# Covering a greasy, arginine-edged surface on an anti-sigma factor antagonist

The surface covered here is a run of small and greasy side chains, mostly alanine, valine and leucine, with arginines around it. It belongs to an anti-sigma factor antagonist from Actinomadura, and the binder is a three-helix minibinder. Every structure and binding effect below was computed, and only experiments could confirm them.

Target sequence: MSGPPTKCGCPHRRPGHTIVALSGALDGAAAPALREHLIGALRHSGRLLILDLREVASADAAGLAVLVGIQRRAAGLGITVRLAAPGPQVAAQLRLTALDRTLTVHPTRDIHAEIAV

Starting binder, the first parent sequence: EEEEEEEEEEDEILYKLNGARYIKMNANRPKKGESDEQKRIFKIRNRIYKLITKLLKKLRSSTKDESTKRILRTRLLRLAGLFDEVLEKMQQ

Folding the sequences together gives this model.
């Protein structure tokens, strides 16, 4: 059971969700390639696509716009997009734009918890 | 008043991007010999990028009420959709 091959470099593939690790700066130079990569991920994703942001150092206006565009595409396909483990600078940008409400953001579940007053 | 603040913020962001990130954006500029449509698409991408950057600066400096912030965030989402369309055209 624990021996299925993971030849494609995906450490764990579960029915119903797909994990994509991103790294570096999500900026204007990276935006076209990032978009192409994530569109491909949506094509093969389960109903949940998780973007692991642990290794993302920064994001600018172009990087954020790509993530929004991907979420919109995913919504049209019935796919939920979640952002996991953003660093402090990226997390602050997501909070500022309220994209943490549009995309599920934070290291744990319930990122959209609005119970805090 | 806000128009002057927006223009000044835009110039600051462009200056910083020209020094570091604008060099990467310029690597995506149309090369000599590209079609007029490709040149126009690059101009549109840059305009959308500037508008989103301006909206982020407005949100960052915001002492504005939640109604104003909601309007700015809605405009951000629309511009992000346009950015997606532009990138699609650039990836032909």
């Amino acid at each position: 059971m624990s021996g299925p091959p993971t030849k494609c470099g995906c450490p764990h593939r579960r029915p119903g969700h797909t994990i994509v690790a991103l790294s570096g700066a999500l900026d204007g130079a990276a935006a076209p390639a990032l978009r192409e990569h994530l569109i491909g991920a949506l094509r093969h994703s389960g109903r949940l696509l998780i973007l692991d942001l642990r290794e993302v150092a920064s994001a600018d206006a172009a990087g954020l716009a790509v993530l929004v565009g991907i979420q919109r595409r995913a919504a049209g396909l019935g796919i939920t997009v979640r952002l996991a483990a953003p660093g402090p600078q990226v997390a602050a940008q997501l909070r500022l734009t309220a994209l943490d409400r549009t995309l599920t953001v934070h290291p744990t579940r319930d990122i959209h918890a609005e119970i805090a007053v | 008043e806000e128009e002057e603040e927006e223009e000044e913020e835009e110039d600051e962001i462009l200056y910083k991007l020209n020094g570091a990130r604008y060099i990467k954006m310029n690597a995506n500029r149309p090369k000599k010999g590209e079609s007029d449509e490709q040149k126009r698409i690059f101009k549109i991408r840059n305009r959308i990028y500037k508008l989103i950057t301006k909206l982020l600066k407005k949100l960052r400096s915001s002492t504005k009420d939640e109604s104003t912030k909601r309007i700015l965030r809605t405009r951000l989402l629309r511009l992000a959709g346009l950015f997606d369309e532009v990138l699609e055209k650039m990836q032909q």

On the target, the surface runs from Gly28 to Glu36, through Asp60 to Arg73, and on to Gln93 to Leu99. In the starting model, the binder's helix 2 lay over target Ala61, Leu64 and Leu96. Its helix 3 set Leu77, Ala80 and Phe83 against target alanines and valines, while Asp84 and Glu88 paired with target Arg35 and Arg73. Helix 1 made no steady contact.

## Asp84 to Gln with Glu88 to Tyr

The binder bearing Asp84 to Gln and Glu88 to Tyr was predicted to underperform the parent sequence by a wide margin, so neither was kept. Both acids sat on helix 3, in salt bridges with target Arg35 and Arg73. The replacements are uncharged, so the likely cost was lost charge pairing, though the new complex was not modelled reliably enough to show contacts.

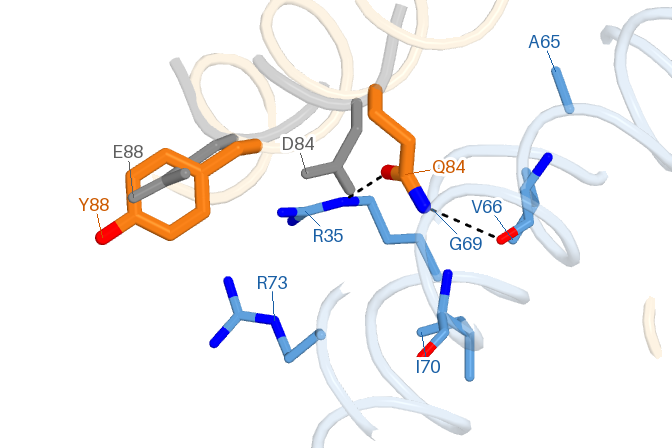
Binder Asp84 to Gln and Glu88 to Tyr near target Arg35 and Arg73, with old side chains gray, new ones orange and the target blue. Throughout, dashed lines are the polar contacts of just the one model drawn; the description keeps to bonds found in a majority of the models.

## Asn28 to Tyr

So, the Asn28 to Tyr variant versus the parent sequence: the variant was predicted to bind far weaker, and the parent stayed. Asn28, in a binder loop, had only grazed target Gly28 and Ala29. Tyr28 packed against target Ala30, and binder Arg45 gained a hydrogen bond to the backbone of target Gly28, but the whole pose moved. Tyrosine's bulk may have forced that shift; the contacts alone do not explain the loss.

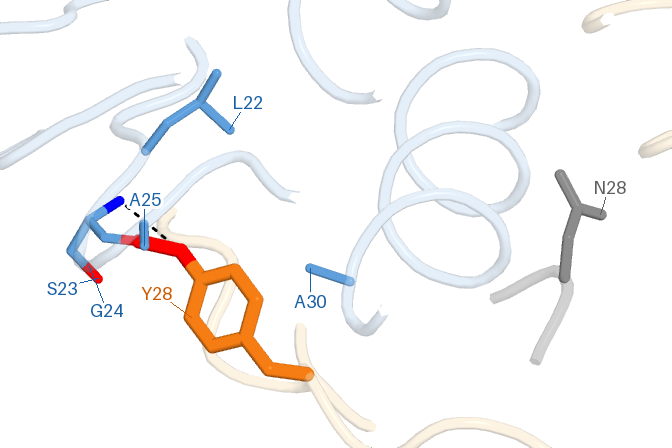
Binder Asn28 to Tyr beside target Ala30, with the old binder laid onto the new pose.

## Leu56 to Ala, Arg60 to Glu, Arg73 to Lys and Leu87 to Tyr

With Leu56 to Ala, Arg60 to Glu, Arg73 to Lys and Leu87 to Tyr together, affinity for the target was predicted to decrease greatly, and the set was dropped. Leu56 had packed on target Ala61 and Leu64, Arg60 on Leu96, and Leu87 on Ala31 and Arg35. Arg73 had hydrogen-bonded to the backbone of target Leu96. No trustworthy pose emerged; the smaller Ala56 probably offered less greasy contact, but the loss cannot be divided among the four.

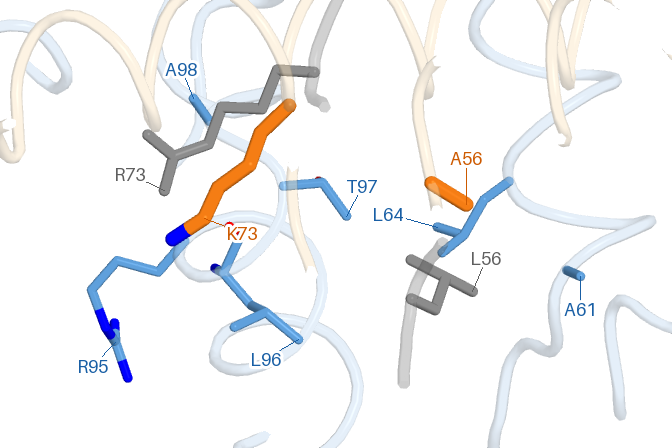
Binder Leu56 to Ala and Arg73 to Lys near target Ala61, Leu64 and Leu96, with the variant laid onto the earlier pose.

## Phe83 to Leu with Glu88 to Phe

Provided Phe83 to Leu and Glu88 to Phe were both present, the binder's hold on the target was predicted to loosen severely; the parent sequence stood. Phe83, on helix 3, had packed on target Ala31, Ala62, Ala65 and Val66, while Glu88 bridged to the arginines. The replacement at 88 had no charge to offer them, a plausible part of the loss. The model was too uncertain to show what either new side chain touched.

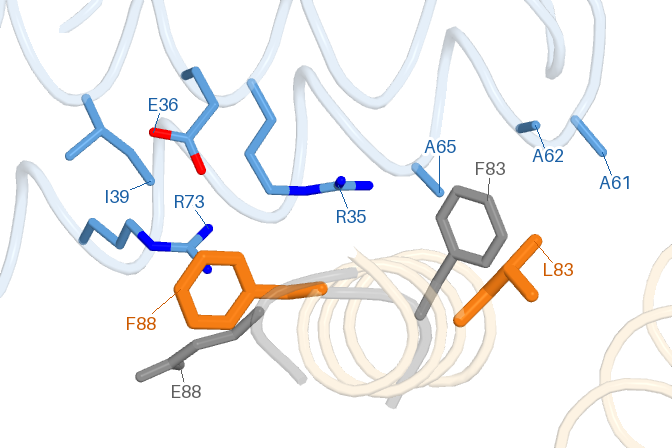
Binder Phe83 to Leu and Glu88 to Phe near target Ala62, Ala65, Arg35 and Arg73.

## Glu88 to Tyr

The binder bearing only Glu88 to Tyr was predicted to fall far short of the parent sequence, which was retained. This round isolated the position: the salt bridges to target Arg35 and Arg73 disappeared, and Tyr88 merely brushed the same two residues. An aromatic ring without a negative charge was probably a poor exchange beside two arginines.

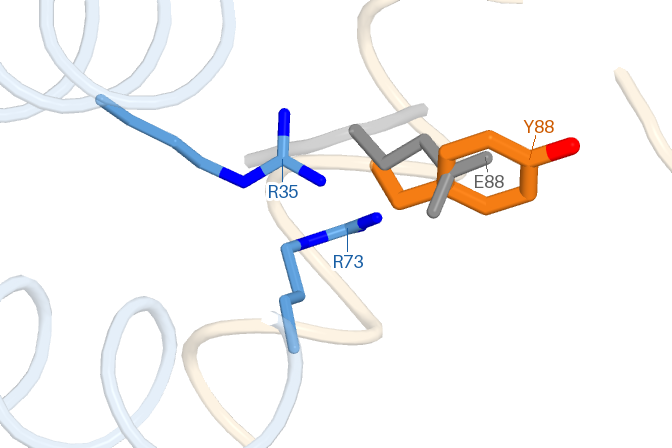
Binder Glu88 to Tyr beside target Arg35 and Arg73.

## Asn28 to Ser with Leu77 to Asp

So, the variant with Asn28 to Ser and Leu77 to Asp versus the parent sequence: it was predicted to bind far weaker and went no further. Asn28 had made only marginal contact from its loop. Leu77, on helix 3, had packed on target Val68, with its own backbone hydrogen-bonded to target Arg72. Placing a charge against valine was probably unfavorable, but the new contacts could not be resolved, nor the two effects separated.

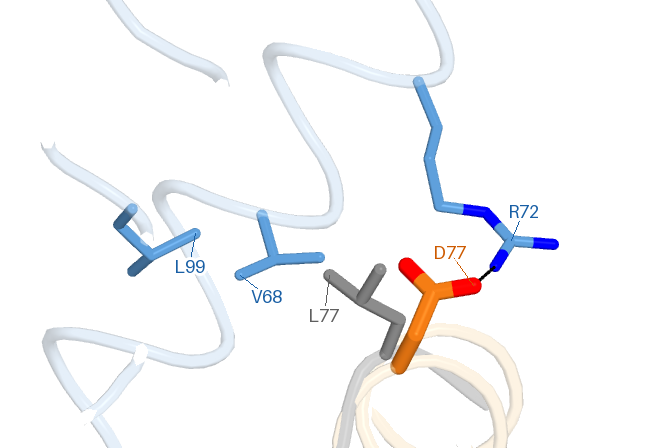
Binder Leu77 to Asp near target Val68, Arg72 and Leu99.

## Arg21 to Glu with Leu59 to Gln

With Arg21 to Glu and Leu59 to Gln in place, affinity for the target was predicted to decrease heavily, so the parent sequence was unchanged. Arg21, on helix 1, had no steady target contact. Leu59, on helix 2, had packed on target Leu96 and Thr97, where polar glutamine was probably a poorer match. The variant's pose was unreliable, leaving that reason tentative.

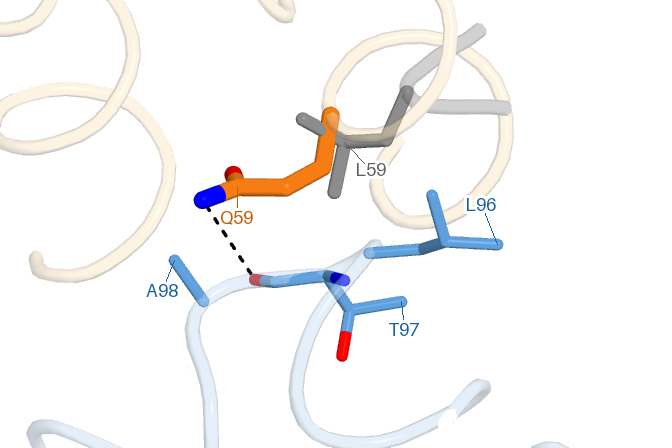
Binder Leu59 to Gln near target Leu96, Thr97 and Ala98.

## Ile52 to Val, Leu59 to Arg, Leu76 to Val and Leu77 to Phe

Provided Ile52 to Val, Leu59 to Arg, Leu76 to Val and Leu77 to Phe were all present, the binder's hold was predicted to loosen greatly, and none was adopted. The original side chains had packed on target Ala61, on Leu96 and Thr97, on Thr97, and on Val68, respectively. Two replacements were smaller, one larger and one charged, so the fit was probably disturbed. Without a dependable pose, no single culprit can be named.

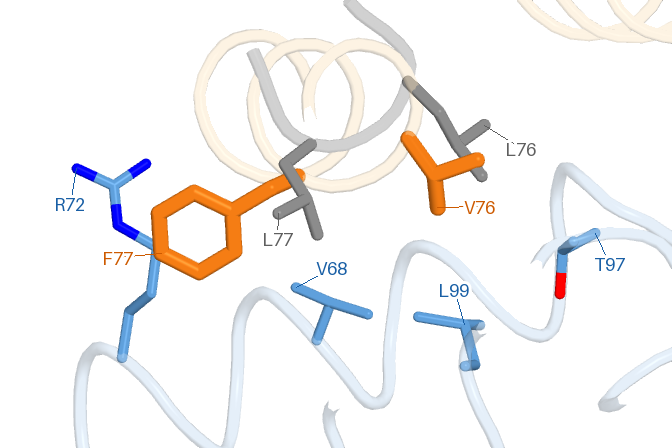
Binder Leu76 to Val and Leu77 to Phe near target Val68, Arg72 and Thr97.

## Gly81 to Ile with Phe83 to Tyr

The binder bearing Gly81 to Ile and Phe83 to Tyr was predicted to outperform the parent sequence by a wide margin, and it became the new parent. Gly81, on helix 3, had only skimmed target Arg72; Ile81 packed on it. Tyr83 kept target Ala62 and Ala65 but gave up Ala31 and Val66. Isoleucine's added bulk may have helped, but the pose also shifted and the two replacements were not separated.

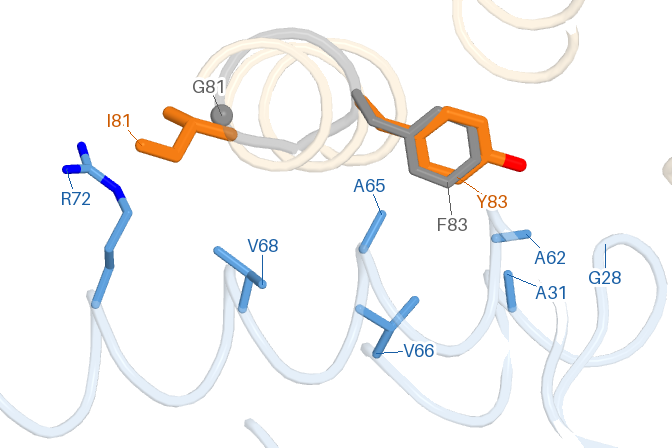
Binder Gly81 to Ile and Phe83 to Tyr near target Arg72, Ala62 and Ala65.

## Ile13 to Met, Asn18 to Arg, Arg73 to Ser and Leu77 to Trp

So, the variant with Ile13 to Met, Asn18 to Arg, Arg73 to Ser and Leu77 to Trp versus the parent sequence: it was predicted to bind weaker and was set aside. The helix 1 positions, 13 and 18, touched nothing steadily before or after. Trp77 kept target Val68 and added Gln71, Leu99, Thr102 and a hydrogen bond to the backbone of Thr97. Ser73 lost arginine's hydrogen bond to the backbone of target Leu96, probably because it is so much shorter.

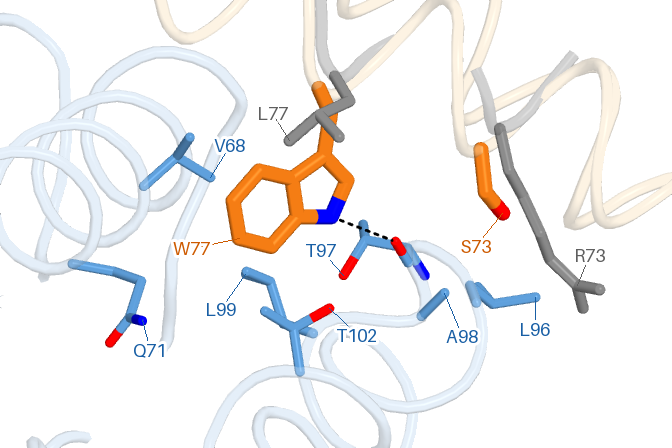
Binder Arg73 to Ser and Leu77 to Trp near target Val68, Leu96, Thr97 and Leu99.

## Glu12 to Leu with Ala20 to Val

With Glu12 to Leu and Ala20 to Val, affinity for the target was predicted to stay about the same, and the parent sequence was kept. Both positions lie on helix 1 and had no steady target contact in either model, which probably explains the small effect. The pose did shift, and binder Arg60 lost its packing on target Leu96.

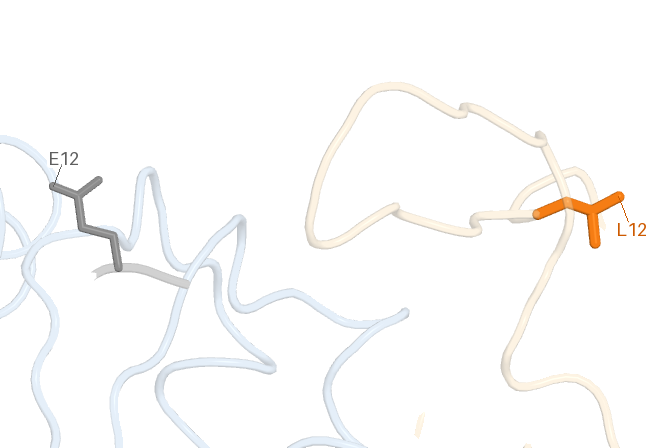
Binder Glu12 to Leu, with the old binder laid onto the new pose and no target residue close enough to draw.

## Ile52 to Met

Provided Ile52 to Met was present, the binder's hold on the target was predicted to tighten plainly, and the replacement was carried forward. On helix 2, Ile52 had packed on target Ala61; Met52 reached both Ala61 and Ala65. Methionine's longer greasy side chain probably suited this alanine surface. The gain came despite a shifted pose in which Tyr49 lost packing on Ala61 and Leu56 lost packing on Leu64.

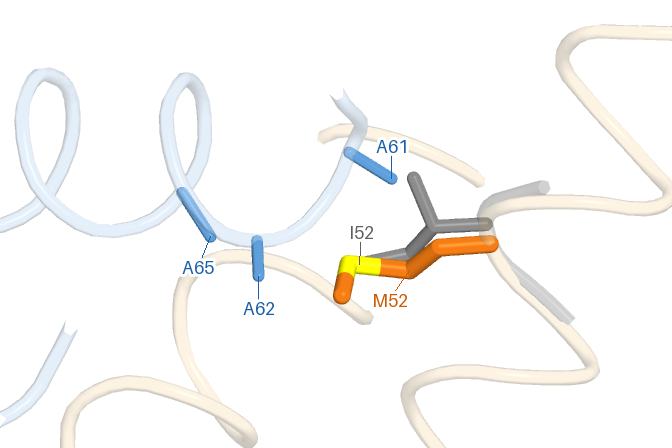
Binder Ile52 to Met near target Ala61, Ala62 and Ala65.

## Ala80 to Glu

The binder bearing Ala80 to Glu was predicted to trail the parent sequence badly, so alanine stayed. Ala80, on helix 3, had packed on target Ala65 and Val68. Glu80 kept both and added a salt bridge to target Arg35 and a hydrogen bond to the backbone of Gly69. Extra contacts did not bring a better prediction; a larger, charged side chain against alanine and valine was probably costly.

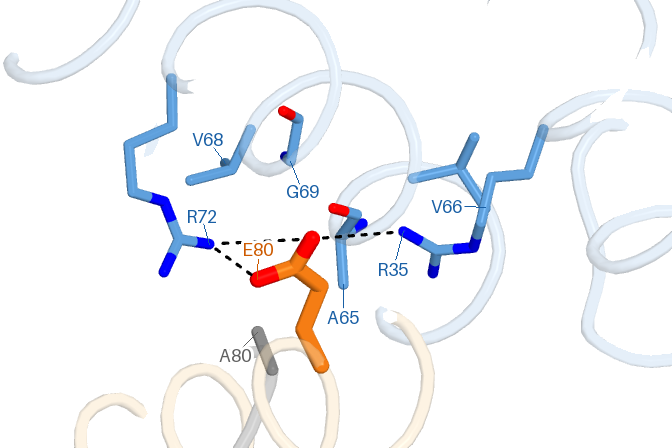
Binder Ala80 to Glu near target Arg35, Ala65, Val68 and Gly69.

## Leu59 to Trp with Arg73 to Tyr

So, the variant with Leu59 to Trp and Arg73 to Tyr versus the parent sequence: it was predicted to bind far weaker and was not retained. Leu59 had packed on target Leu96, and nearby Arg73 had hydrogen-bonded to that residue's backbone while packing on Thr97 and Ala98. Two bulky aromatics may have been hard to accommodate there, but the pose was too doubtful to test that idea.

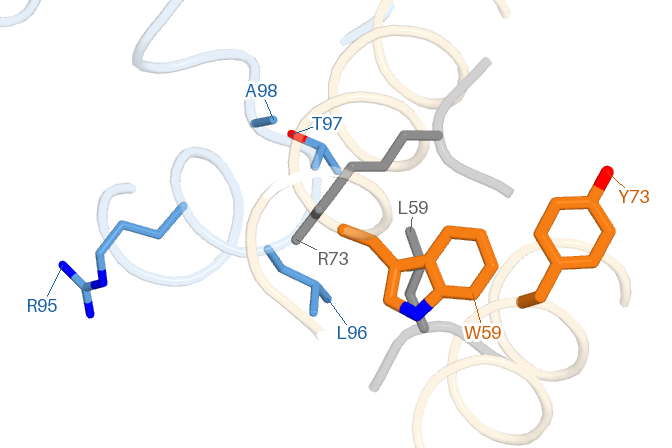
Binder Leu59 to Trp and Arg73 to Tyr near target Leu96, Thr97 and Ala98, with the variant laid onto the earlier pose.

## Arg60 to His with Tyr83 to Glu

With Arg60 to His and Tyr83 to Glu, affinity for the target was predicted to decrease sharply, and the parent sequence remained. His60 exchanged a hydrogen bond to target Gln93 for packing on Leu96. Glu83 only grazed target Ala62 and Ala65, where Tyr83 had packed; a charged group probably suits those alanines poorly. The pose moved too, gaining hydrogen bonds from binder Arg45 and Tyr49 to the backbone of target Gly28 but losing Leu76's packing on Thr97.

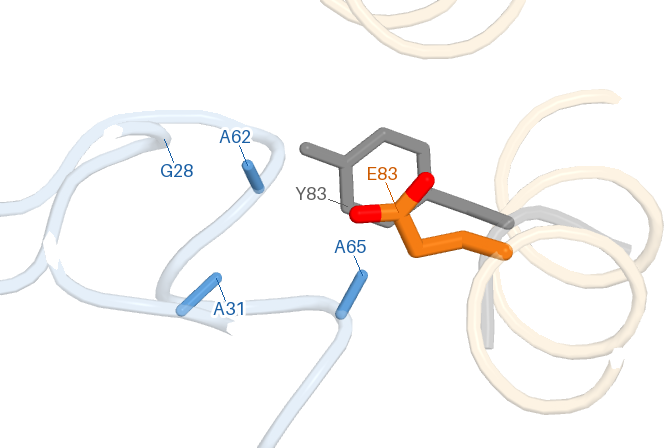
Binder Tyr83 to Glu near target Ala31, Ala62 and Ala65.

## Arg60 to Met with Ala80 to Thr

Provided Arg60 to Met and Ala80 to Thr were present, the binder's hold on the target was predicted to stay much as it was, and neither was adopted. Met60 lost the hydrogen bond to target Gln93 but packed on it and on Leu96. Thr80 kept target Ala65 and lost Val68. These modest exchanges probably balanced out, as threonine is only slightly larger than alanine.

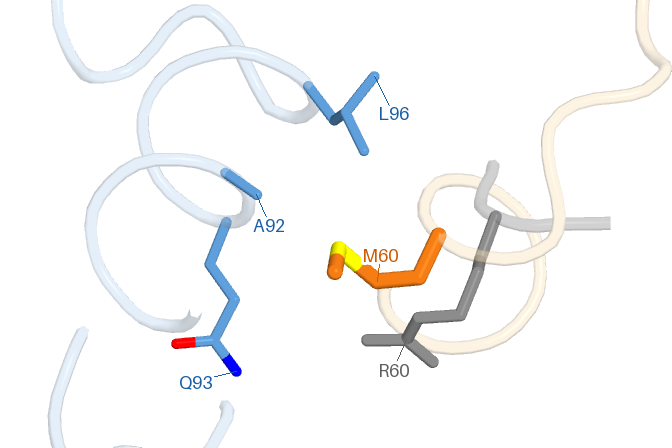
Binder Arg60 to Met near target Ala92, Gln93 and Leu96.

## Leu59 to Met, Arg60 to Lys, Lys69 to Leu and Leu76 to Phe

The binder bearing Leu59 to Met, Arg60 to Lys, Lys69 to Leu and Leu76 to Phe was predicted to outperform the parent sequence plainly, and all four were carried forward. Met59 packed on target Thr97 as well as Leu96. Lys60 exchanged its predecessor's hydrogen bond to Gln93 for packing on Leu96, which Leu69 just reached. Phe76 extended contact from Thr97 to Ala61 and Leu64. Its larger greasy surface may have contributed, but the gain belongs to the set.

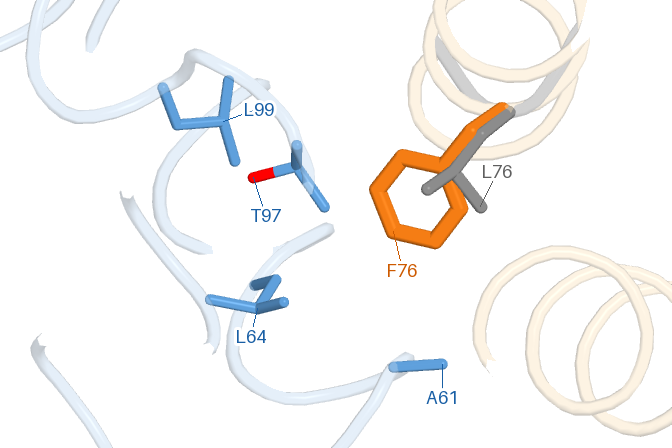
Binder Leu76 to Phe near target Ala61, Leu64 and Thr97.

## Tyr49 to Arg, Leu69 to Ile, Tyr83 to Asp and Glu88 to Lys

So, the variant with Tyr49 to Arg, Leu69 to Ile, Tyr83 to Asp and Glu88 to Lys versus the parent sequence: it was predicted to bind far weaker and was rejected. Arg49 lost tyrosine's hydrogen bond to target Asp60, Ile69 lost its slight contact with Leu96, and Asp83 barely met Ala65. Lys88 replaced a salt bridge to target Arg35 with a like charge near Arg72, probably a repulsive change. The pose shifted, and the four effects remain entangled.

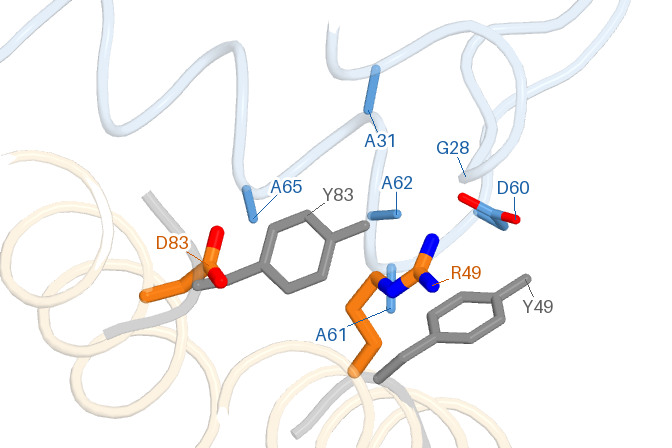
Binder Tyr49 to Arg and Tyr83 to Asp near target Asp60, Ala61, Ala62 and Ala65.

## Ala80 to Lys, Asp84 to Asn, Leu87 to Gln and Gln91 to Glu

With Ala80 to Lys, Asp84 to Asn, Leu87 to Gln and Gln91 to Glu, affinity for the target was predicted to decrease greatly, and the parent sequence was kept. Asp84 had bridged to target Arg35, Leu87 had packed on Ala31 and Arg35, and Gln91 had hydrogen-bonded to Arg35 and the backbone of Pro32. Asparagine's missing charge probably weakened the Arg35 pairing, but the contacts of the new model could not be trusted.

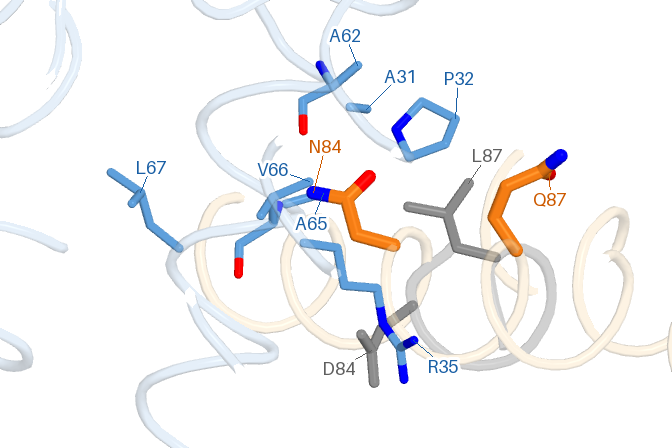
Binder Asp84 to Asn and Leu87 to Gln near target Ala31, Pro32 and Arg35, with the variant laid onto the earlier pose.

## The best sequence and what this target wants

The best sequence was the parent left after the final round. It carried Ile52 to Met, Leu59 to Met, Arg60 to Lys, Lys69 to Leu, Leu76 to Phe, Gly81 to Ile and Phe83 to Tyr, and was predicted to bind far better than the starting design.

Final sequence: EEEEEEEEEEDEILYKLNGARYIKMNANRPKKGESDEQKRIFKIRNRIYKLMTKLLKKMKSSTKDESTLRILRTRFLRLAILYDEVLEKMQQ

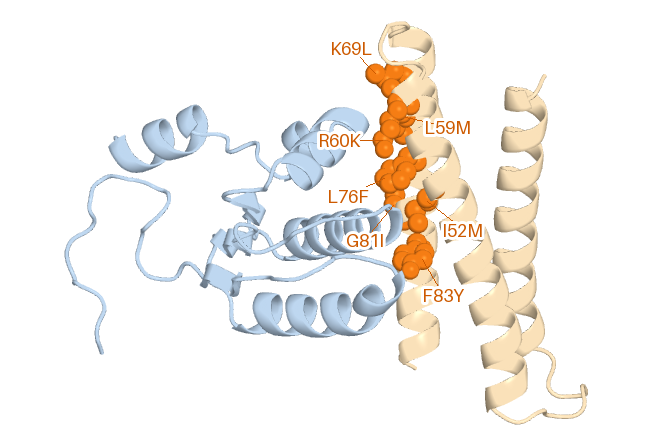
The whole final complex, with the target pale blue, the binder pale orange and the changed side chains as orange spheres.

The predictions favor a greasy helix 2 face: Met52 against target Ala61 and Ala65, backed by Leu56 and by Met59 over Leu96 and Thr97. Met52 has the clearest support, having been tested alone. Polar, charged or very bulky replacements at 59 appeared only in losing sets. Position 60 looks more tolerant, since methionine there, alongside Thr80, changed little.

On helix 3, the predictions favor Phe76 and Leu77 as greasy contacts, a small residue at 80, Ile81 over target Arg72, and tyrosine at 83. Glu80 failed alone, despite its added polar contacts. Acids at 83 appeared only in losing combinations, as did every replacement of Leu77.

Near target Arg35, Glu88 is the firmest lesson: tyrosine alone was predicted to be much worse, and phenylalanine and lysine also sat in losing sets. Keeping Asp84, Leu87 and Gln91 is sensible but less certain, because their replacements were never isolated. The same holds for Arg73, which reaches the backbone of target Arg95 and Leu96, and for Tyr49 beside Asp60. In the loop, Tyr28 is best avoided, while the helix 1 positions away from the target offer little predicted leverage.